# A minibinder for an archaeal putative adenylate kinase

The binder covers a helical stretch and a C-terminal loop of a putative adenylate kinase from Archaea, a surface where hydrophobic side chains lie among acidic ones.

Target sequence: MKVALTGTPGTGKSTIAELVDAGFKVVHVNDLIKDGYNLGRDEERSCLIADLPKLSRYVKALKGDVILEGHTAHLLPVDTIIVLRASPTALRERLAKRGWSEAKLKENIEAEALDVILVEAMETNKKVYEIDTTYMTPMQARDAVLEAIRGTDRYRPGSVDFSEEAFL

Starting binder, 88 residues: MSEKQEKLVDLLIDAAVELMEKQGESKSKIKRFKYKAEKVTKKMSDSSPYEFVLFATELLKEMGVDVNDLGFKRARLEAMYEVYPELR

Predicted starting complex, target first:
Amino acid sequence: MKVALTGTPGTGKSTIAELVDAGFKVVHVNDLIKDGYNLGRDEERSCLIADLPKLSRYVKALKGDVILEGHTAHLLPVDTIIVLRASPTALRERLAKRGWSEAKLKENIEAEALDVILVEAMETNKKVYEIDTTYMTPMQARDAVLEAIRGTDRYRPGSVDFSEEAFL
Amino acid sequence: MSEKQEKLVDLLIDAAVELMEKQGESKSKIKRFKYKAEKVTKKMSDSSPYEFVLFATELLKEMGVDVNDLGFKRARLEAMYEVYPELR
Repeated sequence: MKVALTGTPGTGKSTIAELVDAGFKVVHVNDLIKDGYNLGRDEERSCLIADLPKLSRYVKALKGDVILEGHTAHLLPVDTIIVLRASPTALRERLAKRGWSEAKLKENIEAEALDVILVEAMETNKKVYEIDTTYMTPMQARDAVLEAIRGTDRYRPGSVDFSEEAFL
Repeated sequence: MSEKQEKLVDLLIDAAVELMEKQGESKSKIKRFKYKAEKVTKKMSDSSPYEFVLFATELLKEMGVDVNDLGFKRARLEAMYEVYPELR
């Protein structure tokens, strides 16, 4: 089974993916991008441009149970998408250490407040879970992700609203 | 307001009206929303596209409308991307 663990930077994707420990291989999509799955550098954003066709071919060739972790993982050929959410307030605190410009921080906060990744995930027509991690410990978030991987009627998308917090 | 900002407001009003009709809101409440949205947004010429979307959402919430609807969440983003495709 191939699972995308996605969300805005600061929602805990990488940490939670490594904690799942249920026989899943963890693939960090940014590591693949750094290792050659890119189309060169976006100098204005100071980041590498993901090669989504090449990444998709890599993912299609994977065998066994895999978690693909990254904020673009839901765009890859997976079976299930888990969208991690976190309040704009929590994201500002978690991202304070990354040395981002205020403009970059604001862009990510606004994207989270307007459900950008959730809407992208829903447009794939795959199974989508939405997990608000704002008040969860990493172990609680890991347990919620495990529940979603195993199949549940919980964590239905559409119930998280952070629009008021975008102005913080 | 710019021509783009006016188009965005029109599309956001359309998305909001569709949401309110889906929830069975009265025609008088919808009319009040449209009036307030048009009146206030005329004073928002210095606002970003994101601020227009967030304002429309906040006005709905102030009027007691439940904004936790996937169709509305999609529609408000698509309104912004239609007018400002560079933001997609």

All structures and outcomes here come from computation, not from experiments. Each variant is built on and compared with the reference, the best design so far, and its replacements carry forward only if it does better.

## Helix 4 and the target's helical stretch

What follows from Asp14Glu and Tyr81Arg, where the binder's Asp14 has no steady target contact and its Tyr81 grazes target Val116? The variant underperforms in silico. Arg81 forms a salt bridge with target Glu120, but binder Leu77 loses target Leu114. The charge pair may not repay the lost packing, though neither replacement is tested alone.

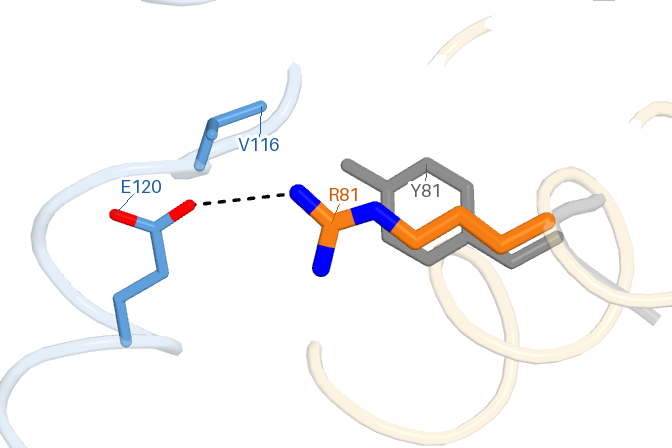
Tyr81Arg near target Val116 and Glu120, with the old side chain gray, the new one orange and target residues blue. The close-ups each come from a single predicted structure, whose polar contacts are dashed; a bond that most other predictions lack is treated as absent in the text.

How do Leu77Ala and Glu78Asp fare, given that Leu77 rests against target Leu114, Val116 and Val119, and Glu78 sits near the like-charged target Glu123? The calculation strongly disfavors them and cannot place the binder reliably. Alanine probably leaves the hydrophobic patch uncovered, although Asp78 may contribute.

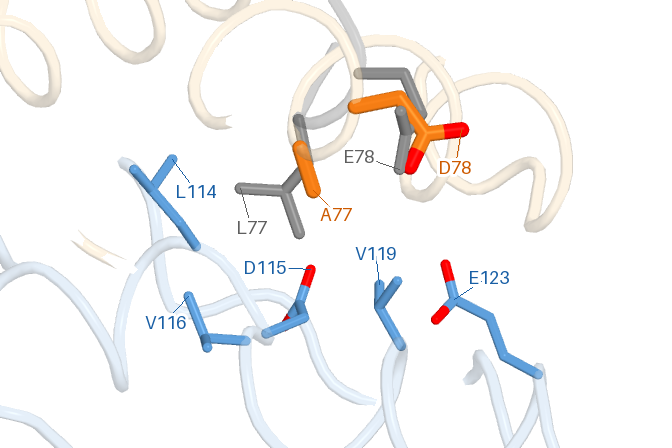
Leu77Ala and Glu78Asp with target Leu114, Val116, Val119 and Glu123.

What does Arg76Val do at a position that forms a salt bridge with target Asp115? It underperforms by a wide margin, leaving the binding geometry uncertain. Valine is short and uncharged, so the missing charge pair is a likely cause.

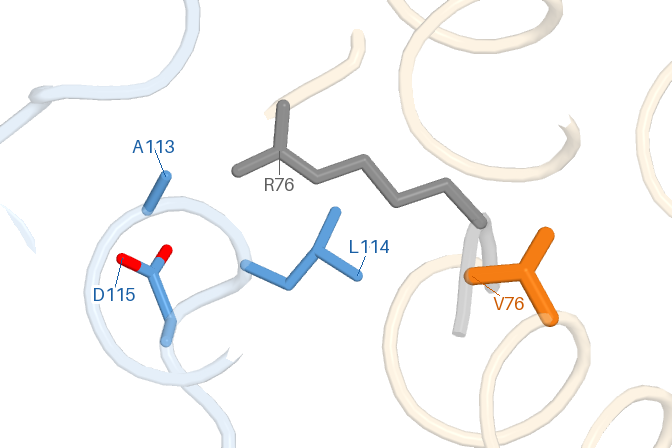
Arg76Val beside target Ala113, Leu114 and Asp115.

## From the end of helix 3 into helix 4

What about Met63Val, at a helix 3 position with no lasting target contact? This variant is favored and becomes the reference. Val63 makes no steady contact either, so the contacts do not explain the gain.

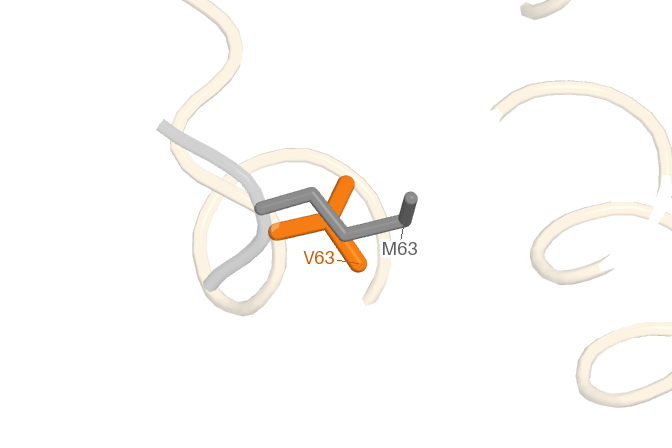
Met63Val, with no target residue close enough to draw.

What happens with Arg74Lys and Arg76Leu, when Arg74 touches target Val119 and pairs with Glu123, and Arg76 pairs with target Asp115? The variant is heavily disfavored. No dependable arrangement of the complex emerges, plausibly because leucine offers Asp115 no positive charge.

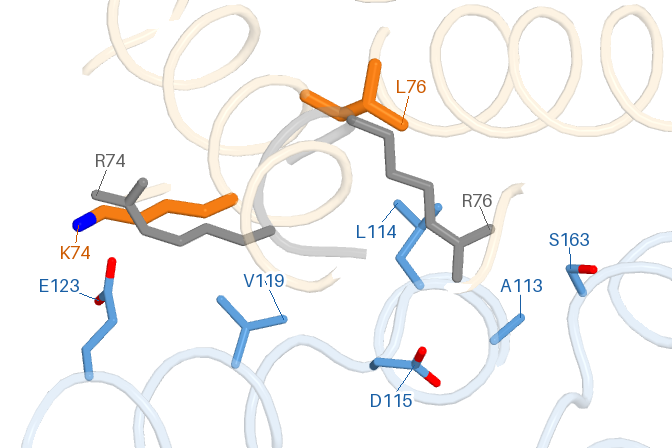
Arg74Lys and Arg76Leu with target Asp115, Val119 and Glu123.

And Arg74Lys alone, at the contact with target Val119 and Glu123? It comes out about level with the reference, which keeps arginine. Lys74 touches both residues and preserves the salt bridge, pointing to Arg76Leu as the damaging half of the previous pair.

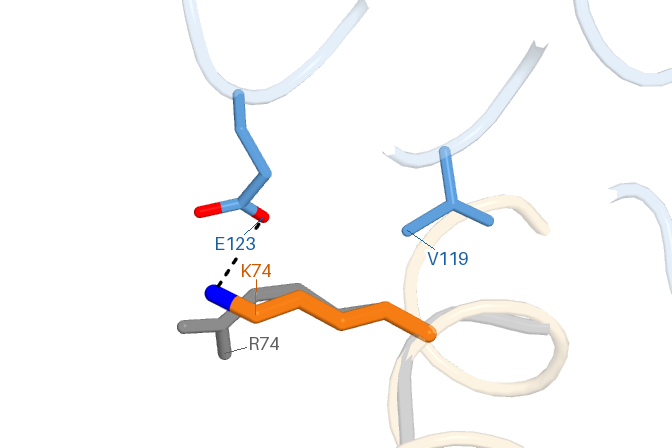
Arg74Lys beside target Val119 and Glu123.

How does the calculation treat Asp69Tyr with Arg76Tyr, replacing a loop residue that brushes target Gly158 and the partner of target Asp115? It disfavors them sharply, and the binder's placement is unresolved. Tyr69 may share the blame, but valine, leucine and tyrosine at position 76 all remove the charge, suggesting that it matters.

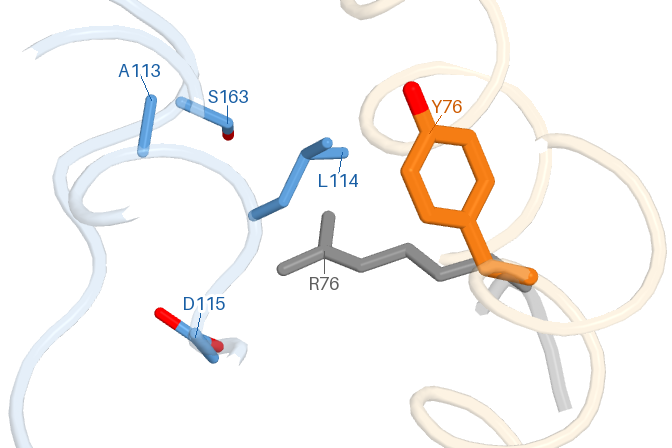
Arg76Tyr near target Leu114, Asp115 and Ser163.

## Helix 3 and the target's C-terminal loop

What comes of Tyr50Leu and Leu54Val, where Tyr50 meets target Glu110 and Leu114, and Leu54 meets target Ala113, Leu114, Ser163, Ala166 and Phe167? The pair outperforms the reference in silico and is carried forward. Leu50 keeps tyrosine's partners and adds Ala166 and Phe167, while Val54 touches only Phe167. Binder Val67 and Arg76 also reach target Asp161. The smaller side chains may let helix 3 settle better against the loop.

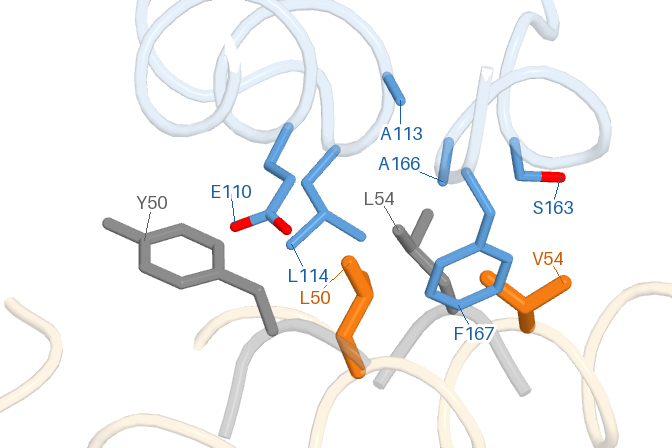
Tyr50Leu and Leu54Val with target Glu110, Leu114, Ala166 and Phe167.

What if Val54Leu is combined with Arg74Lys, changing residues that touch target Phe167 and Val119, respectively? The combination is disfavored. Leu54 adds target Ser163 and Lys74 pairs with target Glu123, but binder Leu50 loses Ala166 and Phe167. The larger residue at 54 may displace its neighbor from the loop.

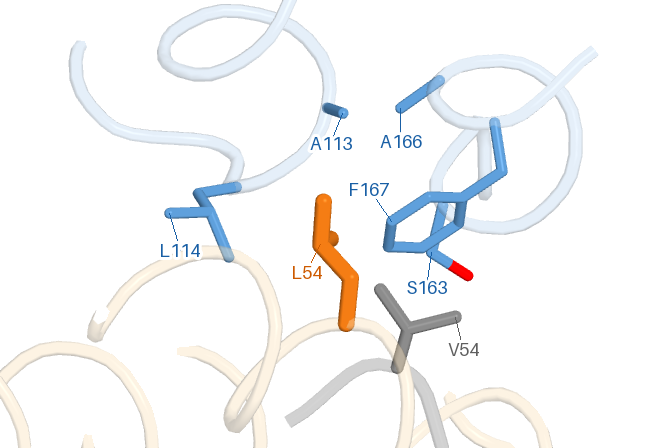
Val54Leu near target Leu114, Ser163 and Phe167.

How does Val54Leu, at the Phe167 contact, do alongside Ala15Val, at a helix 1 site with no steady target partner? This variant underperforms. Leu54 spreads across target Leu114, Ser163, Ala166 and Phe167, while Leu50 again loses the latter two, as though the leucines compete for one surface.

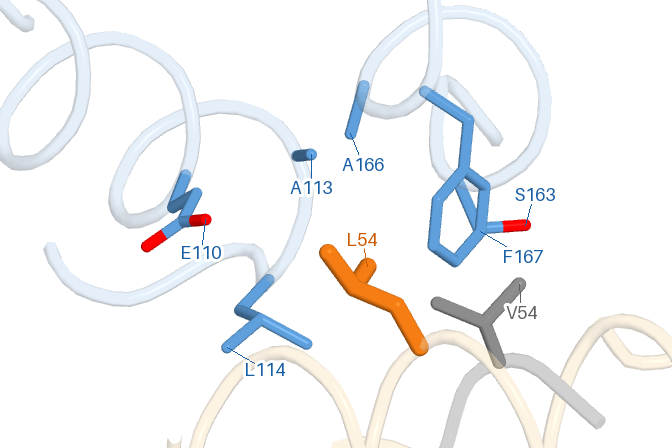
Val54Leu with target Leu114, Ser163, Ala166 and Phe167.

What does Val54Leu do by itself, replacing the valine against target Phe167? It falls far below the reference in silico. Leu54 gains target Ala113, Leu114 and Ser163, yet Leu50 loses Ala166 and binder Arg76 loses its bridge to target Asp161. Valine thus suits this background better, perhaps because extra bulk shifts the surrounding interface.

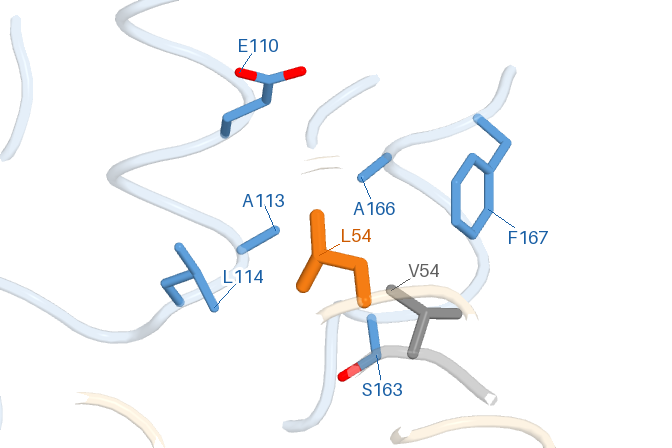
Val54Leu among target Ala113, Leu114, Ser163 and Phe167.

And Val54Leu at that same Phe167 contact with Val40Glu, whose helix 2 position has no regular target contact? The calculation disfavors the pair. Leu54 touches target Ser163, Ala166 and Phe167, while Leu50 loses Ala166 and binder Val67 and Arg76 lose Asp161. Crowding again seems likely, though the contacts leave unclear why Leu54 costs most on its own.

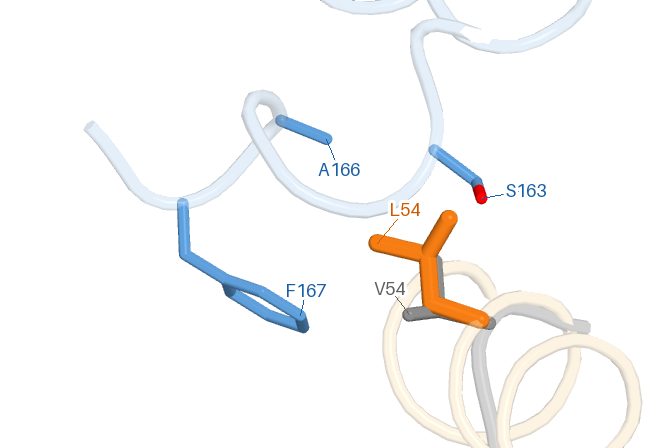
Val54Leu beside target Ser163, Ala166 and Phe167.

What is the effect of Leu50Glu, where leucine lies against target Glu110, Leu114, Ala166 and Phe167? The computed result is essentially unchanged, and the reference stays. Glu50 retains Leu114 but sits near the like-charged Glu110. New contacts may compensate: binder Val53 meets Leu114, and binder Glu58 hydrogen-bonds to target Ser163.

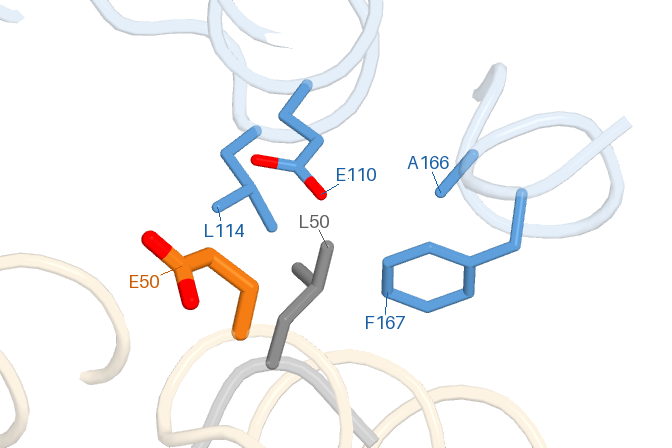
Leu50Glu with target Glu110, Leu114, Ala166 and Phe167.

How about Leu50Ile with Glu58Leu, changing that same leucine and a glutamate that touches target Glu164 and lies near Asp161? The variant outperforms the reference and takes its place. Ile50 contacts target Glu110, Leu114 and Phe167, Leu58 rests against Glu164, and binder Arg76 trades its Asp161 bridge for a hydrogen bond to target Ser163. Relief of charge repulsion is a plausible reason, but neither replacement is isolated.

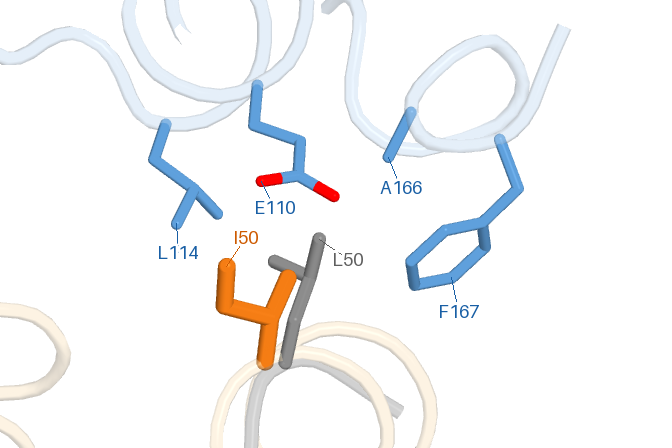
Leu50Ile near target Glu110, Leu114 and Phe167.

## The hydrophobic face of helix 4

Where do Leu70His and Leu77Ile lead, given that Leu70 nestles against target Met122, Pro157 and Gly158, and Leu77 covers target Leu114, Val116 and Val119? They are strongly disfavored. Ile77 keeps its partners, whereas His70 leaves Pro157 and Gly158 to lie along target Val119, Met122 and Glu123, hydrogen-bonding to the glutamate. Losing that hold on the loop may be the cost, although isoleucine's branched shape could also matter.

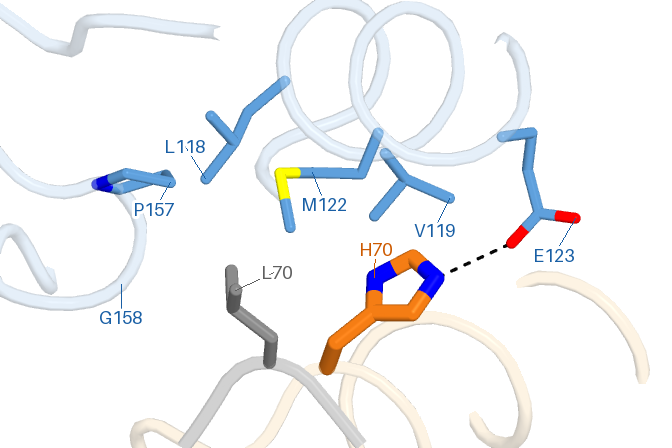
Leu70His with target Val119, Met122, Glu123, Pro157 and Gly158.

## The whole interface

The best design carries Tyr50Ile, Leu54Val, Glu58Leu and Met63Val, and it far outperforms the start in silico, with a confidently predicted interface.

Final sequence: MSEKQEKLVDLLIDAAVELMEKQGESKSKIKRFKYKAEKVTKKMSDSSPIEFVVFATLLLKEVGVDVNDLGFKRARLEAMYEVYPELR

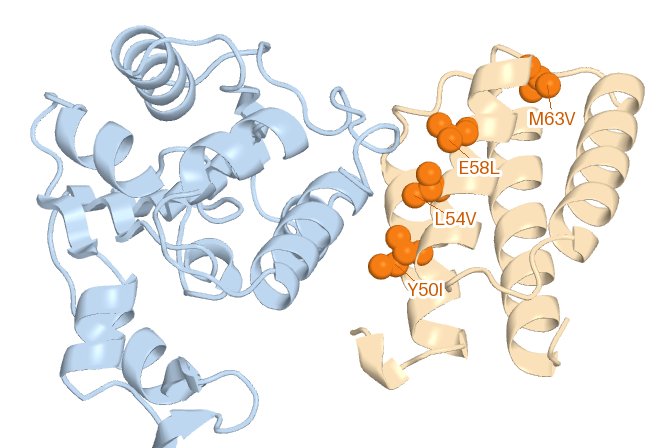
The final complex, with the target pale blue, the binder pale orange and side chains that differ from the start as orange spheres.

The predictions favor hydrophobic packing flanked by positive charge. On binder helix 4, that means Leu70 against target Met122 and Pro157, Leu77 over target Leu114, Val116 and Val119, and Arg76 paired with target Asp115. Either arginine or lysine serves at 74, facing target Glu123. Binder Lys73 pairs with Asp115 and Lys61 with target Asp161 and Glu164, though neither lysine is varied.

On helix 3, the calculation prefers compact valine at 54 against target Phe167, along with the combination of isoleucine at the fairly tolerant position 50 and uncharged leucine at 58. It argues against removing the charge at 76, restoring leucine at 54, or using the pairs that shrink residue 77 or make residue 70 polar. An added salt bridge or a longer list of contacts does not by itself mean better predicted binding.